A leucine, flanked by an isoleucine and a second leucine, lies in a strand near the N terminus of the target, a DUF2249 domain-containing protein from Pseudomonadota. The binder is a nanobody of 124 residues, numbered sequentially along its chain and not by an antibody scheme.

Target sequence: MNNSHPHILLDVRGLEAPEPLERVLDALAVLPLGQRLCMLIDREPHPLYGILDNNHFQYQVATLPDHRYQILIWHKD

Starting nanobody: QVKLEESGGGLVQAGGSLRLSCAASERTFSRSFMAWFRQAPGAEREFVAVIIMSDGIPYYADSVKGRFTISRDNAKVTVYLQMNNLKREDTAVYFCAVGRGGIVYLRPGSFDYWGQGTQVTVSS

Predicted complex (target, then binder):
């Protein structure tokens, strides 16, 4: 609550698969409880969503112009 | 060596508005971001807002979302912080900072260059 803002900003636009997924997973591995990661990516990362669900993360997806995506991710608790 | 100069601070009544500016001495950095942090007396510096310089995408602390707007001047490495509906808890020294890279923790340690700060005081 005291820090209800993005704490990690990850811009993986322009990177080819599988690097965007690898980078977000590496960042999530060290994301503290109560903090939020914001990922910027230039394609919707469909494989990520199942991984997030299985590992007890919540997320919000926002579509930006020109097929760009902003995904805010945090621990489900 | 990048030098950052903040301006626009001052004394304002609650509910009022201020606009802060931060000018970098030279050079746009590829994949750089500029941020505002603030520090109240006796507190740690806290994140306020950040903008990705390449395309102007902003992010805000929840405490200022909807009231503050960060923006940039594409022609120069200059960012602005428009602060509306100011509250007493917004009283702090506001610092501009610059960082590089594709991943950043929105904490002071992730930023390479800092301004000297500008005081914002919100009275009741």
């Amino acid at each position: 609550m005291n820090n209800s803002h993005p704490h990690i900003l990850l811009d993986v636009r322009g990177l080819e698969a599988p690097e965007p997924l690898e980078r977000v997973l590496d960042a999530l591995a060290v994301l503290p409880l109560g903090q939020r990661l914001c990922m910027l990516i230039d394609r919707e990362p469909h494989p990520l969503y199942g991984i997030l669900d299985n590992n007890h993360f919540q997320y919000q997806v926002a579509t930006l112009p020109d097929h760009r995506y902003q995904i805010l991710i945090w621990h489900k608790d | 060596q990048v030098k950052l100069e903040e301006s626009g601070g001052g004394l304002v009544q609650a509910g009022g508005s201020l606009r802060l500016s931060c000018a970098a001495s030279e050079r746009t950095f590829s994949r750089s971001f500029m941020a505002w942090f603030r520090q109240a007396p006796g507190a740690e510096r806290e994140f306020v807002a950040v903008i990705i310089m390449s395309d102007g995408i902003p992010y805000y602390a929840d405490s200022v979302k909807g009231r503050f707007t960060i923006s940039r001047d594409n022609a120069k490495v200059t960012v602005y912080l428009q602060m509306n509906n100011l509250k007493r808890e917004d009283t702090a020294v506001y610092f501009c900072a610059v960082g590089r890279g594709g991943i950043v923790y929105l904490r002071p340690g992730s930023f390479d260059y800092w301004g000297q700060g500008t005081q914002v005081t919100v009275s009741s």

However believable they look, all the structures and binding effects here are computed, and none is measured. Each round makes one or more replacements in the reference, the best design so far. At first this is the starting nanobody, which has no reliable modelled position on the target.

Round 1 makes G102S in CDR3, and predicted affinity is about the same. Serine adds a small polar side chain where glycine has none, but neither version settles on the target, so there are no contacts to compare. The reference stays.

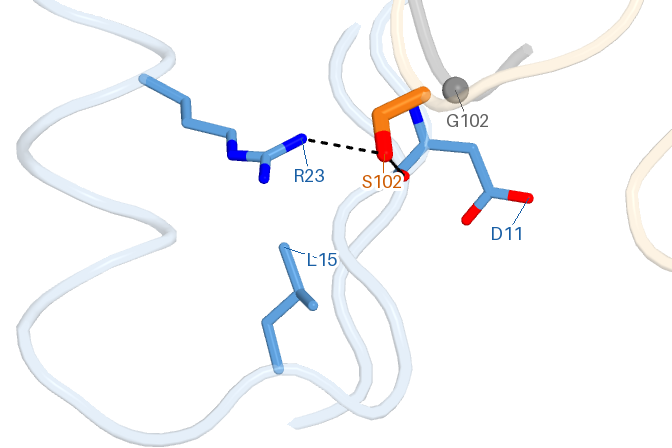
G102S near target D11, L15 and R23, with the old side chain in gray, the new one in orange and target residues in blue. In every panel, a dashed line is a polar contact in that particular model; some don't hold up in repeat predictions, and the text doesn't count them.

Round 2 combines S54G+L106H, and the variant is expected to be a weaker binder. CDR2 loses a hydroxyl, while CDR3 trades a hydrophobic side chain for a more polar ring. With no dependable complex before or after, the decline cannot be traced to either replacement. Both are dropped.

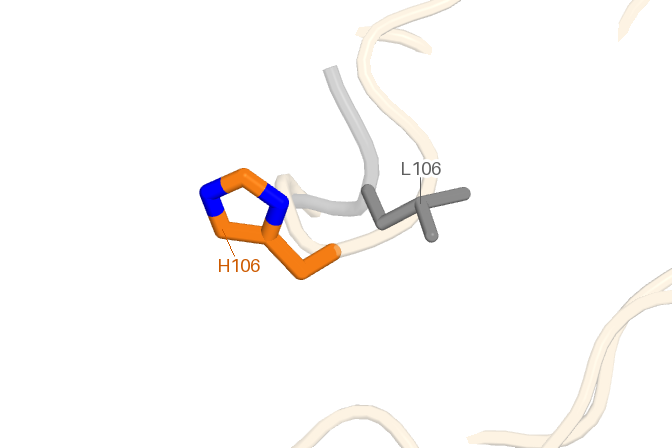
L106H, with the old binder laid onto the new pose and no target residue close enough to draw.

Round 3 tries I52F+L106V, and predicted affinity is lower. Both positions stay hydrophobic, with more bulk at 52 in CDR2 and less at 106 in CDR3. The binder's placement remains uncertain, so contacts offer no explanation, and neither replacement is kept.

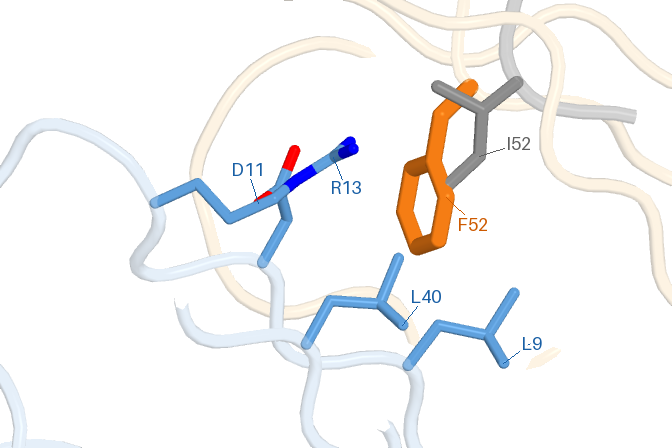
I52F with target L9, D11, R13 and L40.

Round 4 brings R107G, which leaves predicted affinity essentially unchanged. Removing this long, positively charged CDR3 side chain does not give the nanobody a definite place on the target. The reference keeps its arginine.

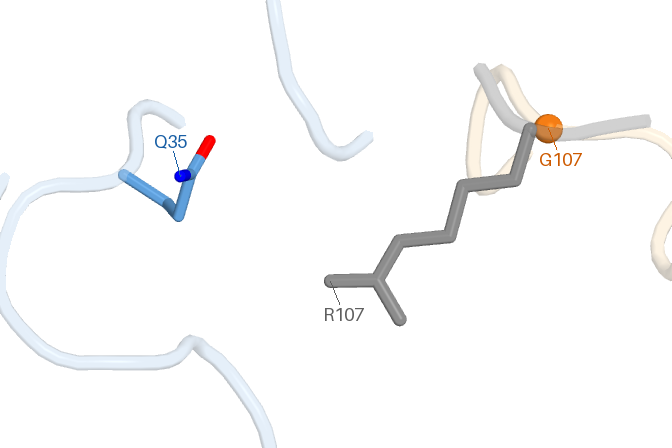
R107G with target Q35.

With V104L in round 5, the variant is expected to bind about as well as the reference. Leucine is a little longer and branches farther from the backbone. Neither design docks convincingly, so the tie says little about what this CDR3 position needs in a formed interface. Valine stays.

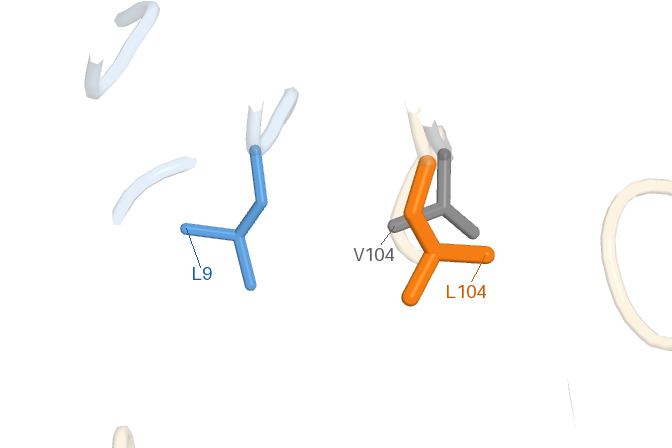
V104L with target L9.

Round 6 makes G102M, and predicted affinity is higher. The nanobody now takes up a well-defined position. Its M102 rests against target L10, V12, L15 and R23, and forms a backbone-to-backbone hydrogen bond with target D11. Methionine offers a nonpolar surface that glycine and serine lack, which plausibly suits these aliphatic residues and the hydrocarbon stem of the arginine. This design becomes the reference.

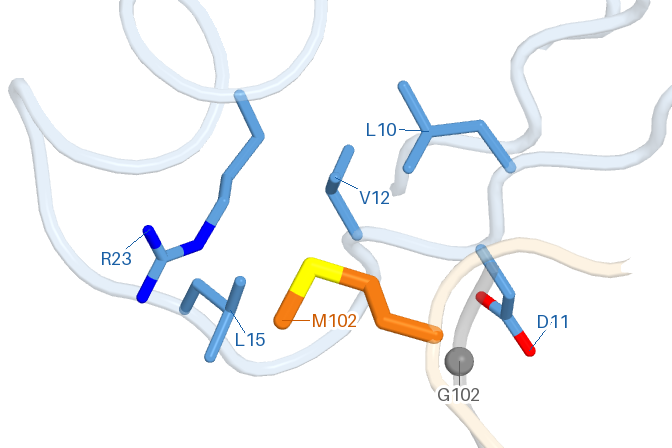
G102M with target L10, D11, V12, L15 and R23.

Round 7 introduces Y105I, and the result is expected to be a much weaker binder. In the reference, Y105 of CDR3 lies against target I8. With isoleucine, the complex as a whole is no longer well defined. Hydrophobic character alone seems insufficient here, and a branched side chain may fit poorly where the flat ring sits. Tyrosine is retained.

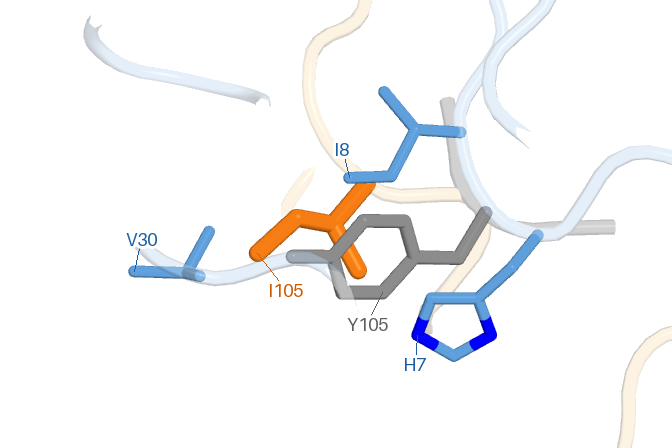
Y105I with target H7, I8 and V30.

In round 8, M102P gives a higher predicted affinity. Proline keeps the backbone hydrogen bond to target D11 and the contact with R23, but gives up methionine's reach to L10, V12 and L15. Elsewhere, binder R31 comes to rest on target L15, and binder I57 leaves target L40.

Methionine's broad packing is evidently dispensable. Proline's ring may instead hold CDR3 in a useful shape, and since its nitrogen cannot donate a hydrogen bond, the link to D11 presumably uses its carbonyl. P102 enters the reference.

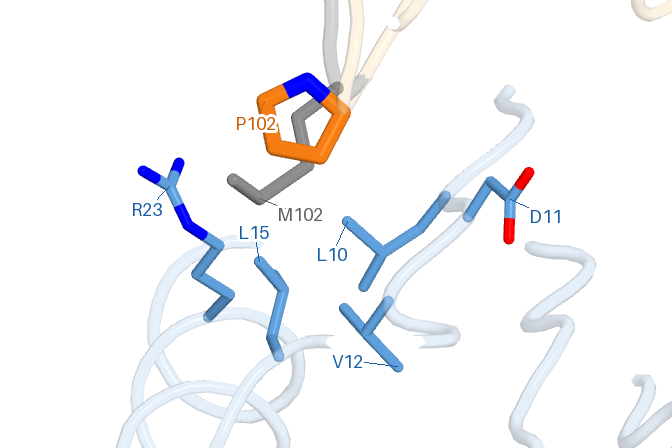
M102P with target L10, D11, V12, L15 and R23.

Round 9 tests R107I, and predicted affinity is far lower. Binder R107 has no lasting contact with the target, whereas isoleucine touches target P6. Meanwhile binder Y59 loses its own contact with P6, binder R31 leaves target L15, and binder K65 loses a hydrogen bond to the backbone of target N3. The new side chain may compete for P6 and shift the binder, a problem glycine would not pose. The replacement is discarded.

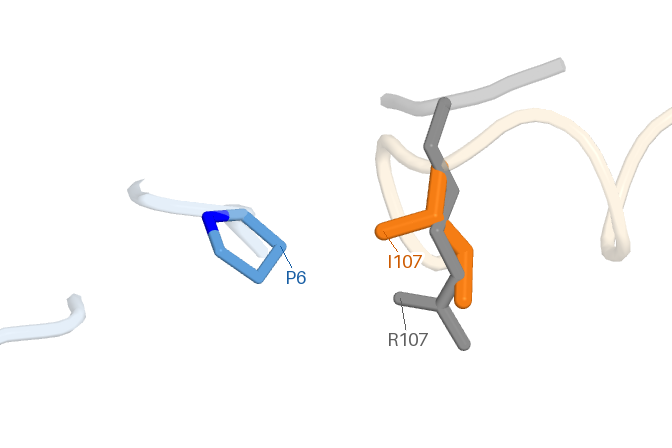
R107I with target P6.

Round 10 makes D55T in CDR2, giving what is expected to be a much weaker binder. Binder D55 forms salt bridges with target R13 and R68, and with threonine the model no longer finds a dependable docking arrangement. Threonine is polar and of similar size but neutral, which points to the negative charge as the important feature. Aspartate stays.

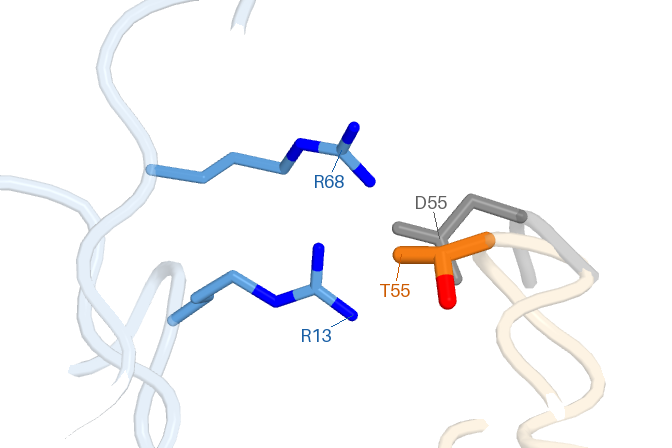
D55T laid onto the earlier design's pose, with target R13 and R68.

Round 11 pairs D55W+L106Y, and predicted affinity is again far lower. In the reference, D55 pairs with the target arginines, while binder L106 contacts target P6, H7 and L9 and hydrogen-bonds to H7 through the backbone. The variant has no clear binding position. Losing the charge could be enough, given round 10, so the effect of tyrosine at 106 remains unknown. Neither replacement is carried forward.

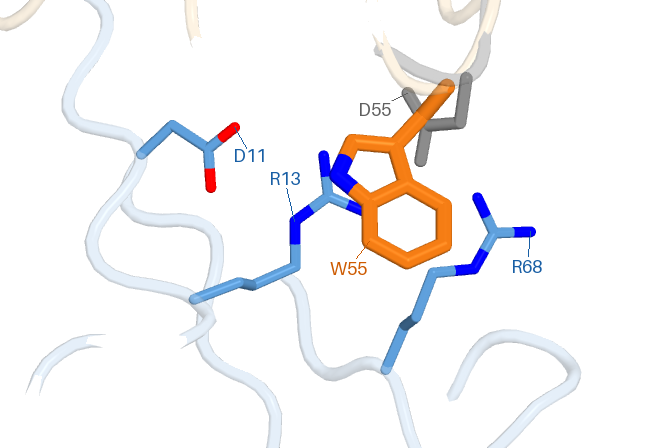
D55W laid onto the earlier design's pose, with target D11, R13 and R68.

Round 12 applies Y59L+V104I, and this variant is expected to be a far weaker binder. Binder Y59 in CDR2 covers target P6, L9 and C38 and hydrogen-bonds to Q70. Binder V104 sits against L9 and bonds to it backbone to backbone.

After the replacements, the placement becomes uncertain. Leucine lacks tyrosine's ring and hydroxyl, and isoleucine adds bulk beside L9, so either or both could be responsible. The reference is unchanged.

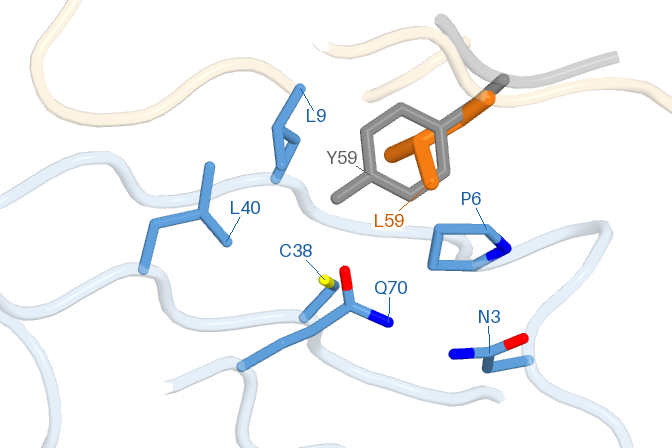
Y59L with target N3, P6, L9, C38, L40 and Q70.

Round 13 joins G99K+P102V, both in CDR3, and predicted affinity is higher. Position 99 makes no persistent target contact as either glycine or lysine. Valine at 102 keeps proline's backbone hydrogen bond to target D11 and its packing against R23.

These contacts do not explain the gain. Valine favors an extended backbone, and lysine could restrict the loop more than glycine does, but neither is tested alone. Both pass into the reference.

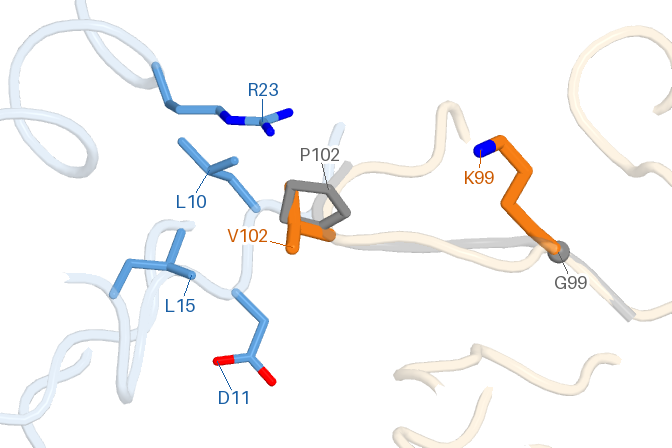
P102V and G99K with target L10, D11, L15 and R23.

Round 14 makes V102K, and predicted affinity is much lower. Lysine keeps the backbone bond to target D11, leans on that residue and hydrogen-bonds to the backbone of R13, but it no longer touches R23. Binder R31 loses its own bond to the R13 backbone, and binder D62 loses its hydrogen bond and packing with target S4. A positive charge probably sits poorly near R23 and may displace R31. Valine remains.

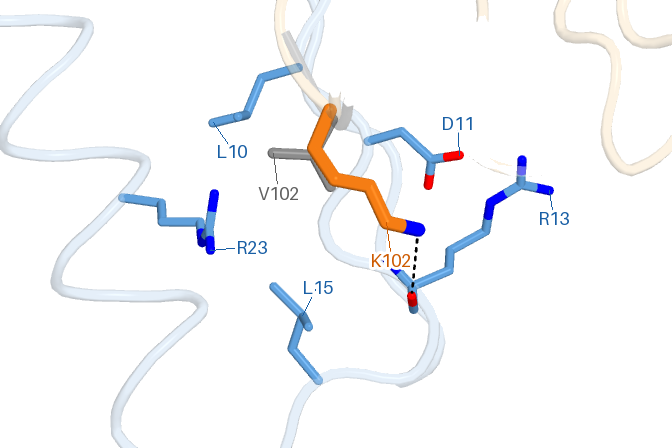
V102K with target L10, D11, R13, L15 and R23.

The V104M variant of round 15 is expected to be a much weaker binder. Like valine, methionine touches target L9 and forms the backbone hydrogen bond with it. The losses lie elsewhere: binder I52 leaves target L40, D62 no longer rests against target S4, and K65 loses its bond to the target N3 backbone. In the docked complex, a longer side chain may push the partners out of alignment. It is not adopted.

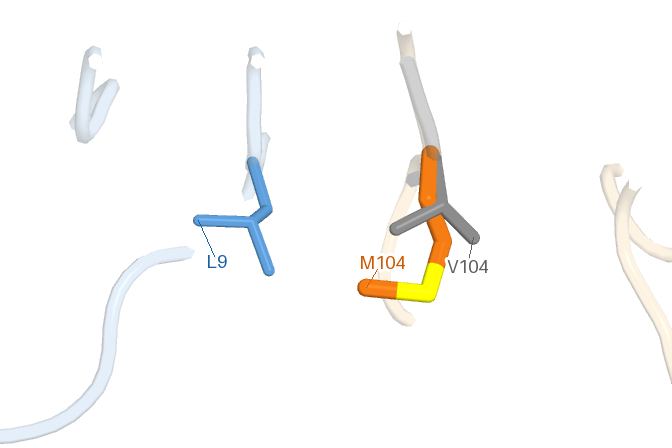
V104M with target L9.

Round 16 tries V104P, and predicted affinity is far lower. Valine's packing and backbone bond with target L9 give way to a complex that cannot be modelled with confidence. Proline has no amide hydrogen and bends the chain, so it probably disrupts pairing with the target strand. Its success at 102 does not transfer to 104, and valine is kept.

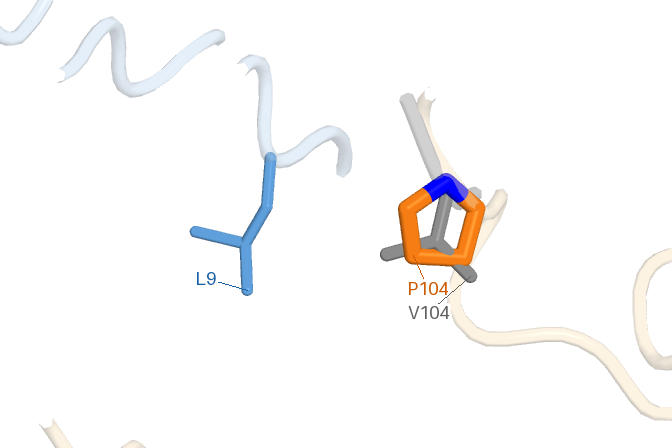
V104P laid onto the earlier design's pose, with target L9.

With D55Y in round 17, the design is expected to be a far weaker binder. Aspartate's salt bridges to target R13 and R68 are removed, and no stable placement emerges. An aromatic ring can stack against arginine, but that apparently does not compensate. Threonine, tryptophan and tyrosine all lack the negative charge, the simplest reading of their shared outcome. The reference keeps D55.

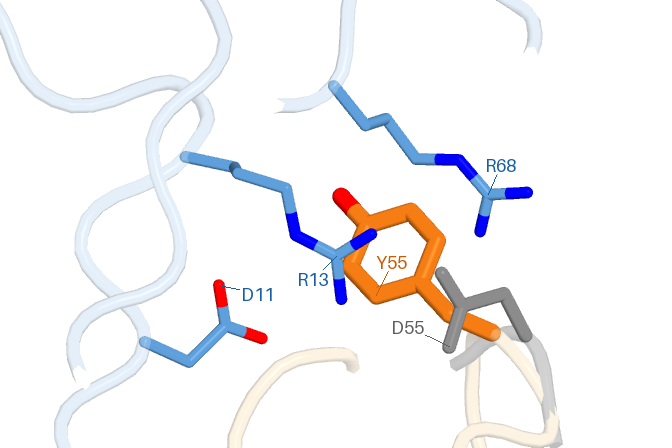
D55Y laid onto the earlier design's pose, with target D11, R13 and R68.

Round 18 makes Y105G, and predicted affinity is lower. Tyrosine lies against target I8, whereas glycine only grazes H7 and I8. Binder D62 gains contact with target N3 and a hydrogen bond to the S4 backbone, but these do not offset the loss. The decline is milder than with isoleucine, although the reference differs. This suggests that the ring helps and that an ill-fitting substitute may cost more than an empty space. Y105 stays.

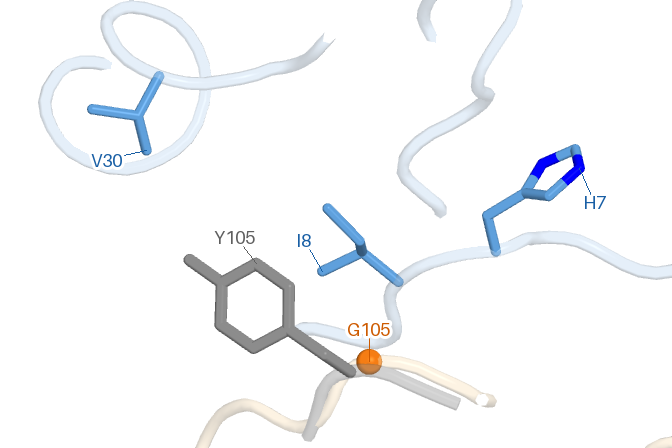
Y105G with target H7, I8 and V30.

Round 19 introduces V50H in CDR2, and the variant is expected to be a much weaker binder. Histidine still touches target L9, as valine does, but binder I52 loses target L40, and binder D62 loses its hydrogen bond and packing with target S4. A larger, more polar ring probably fits badly against the leucine and shifts the binder, much as V104M appears to. The reference stands.

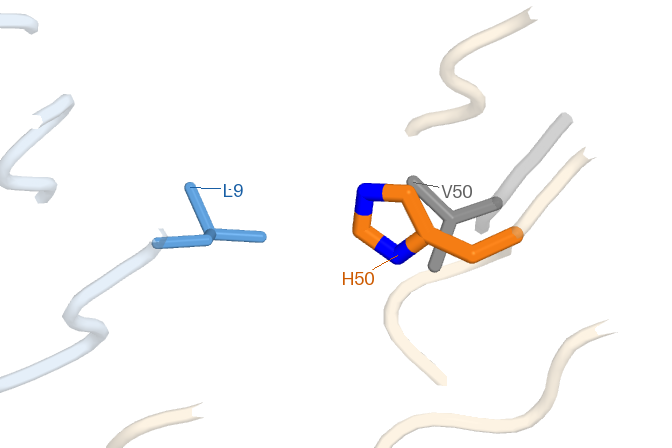
V50H with target L9.

The best design overall is the one from round 13, which differs from the start by G99K+G102V, with position 102 passing through methionine and proline. Its predicted affinity is far higher than the start's, and its interface is modelled with confidence.

Final nanobody: QVKLEESGGGLVQAGGSLRLSCAASERTFSRSFMAWFRQAPGAEREFVAVIIMSDGIPYYADSVKGRFTISRDNAKVTVYLQMNNLKREDTAVYFCAVKRGVIVYLRPGSFDYWGQGTQVTVSS

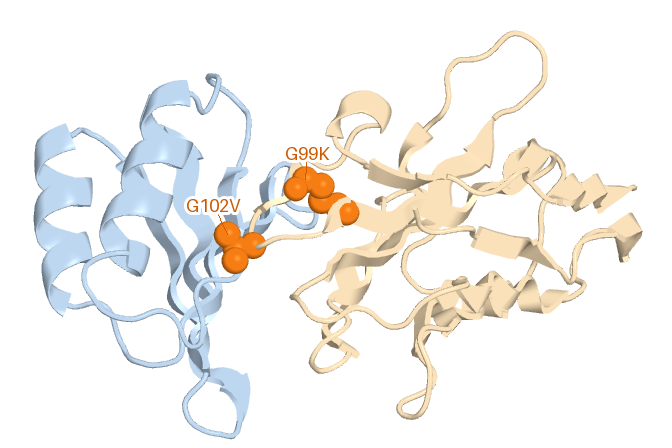
The final complex, with the target in pale blue, the binder in pale orange and the side chains that differ from the start as orange spheres.

For this target, the predictions favor a CDR3 that runs alongside the strand near the N terminus, with backbone hydrogen bonds from binder V102, V104 and L106 to target D11, L9 and H7 respectively. Position 102 does best with a compact nonpolar side chain against target R23, and position 105 with tyrosine against target I8. Binder I103 adds packing on target I8 and L10.

Target L9 is the hydrophobic centre, surrounded by binder F33, V50, Y59, V104 and L106. Valine is favored at both 50 and 104, where space appears tight. Nearby, binder I52 meets target L40, and Y59 combines ring packing with a hydrogen bond to target Q70, though neither is varied alone. The clearest polar requirement is a negative charge at binder 55, facing target R13 and R68. Binder R31 reaches target D11, R13 and L15, and framework residues F47, D62 and K65 hold target H5, S4 and N3, though none of these is varied.

The predictions argue against neutral residues at 55, lysine at 102, proline or methionine at 104, histidine at 50, glycine at 105, and isoleucine at 105 or 107. They favor side chains that leave the whole interface in place, since a replacement can keep or gain a local contact while others are lost farther away.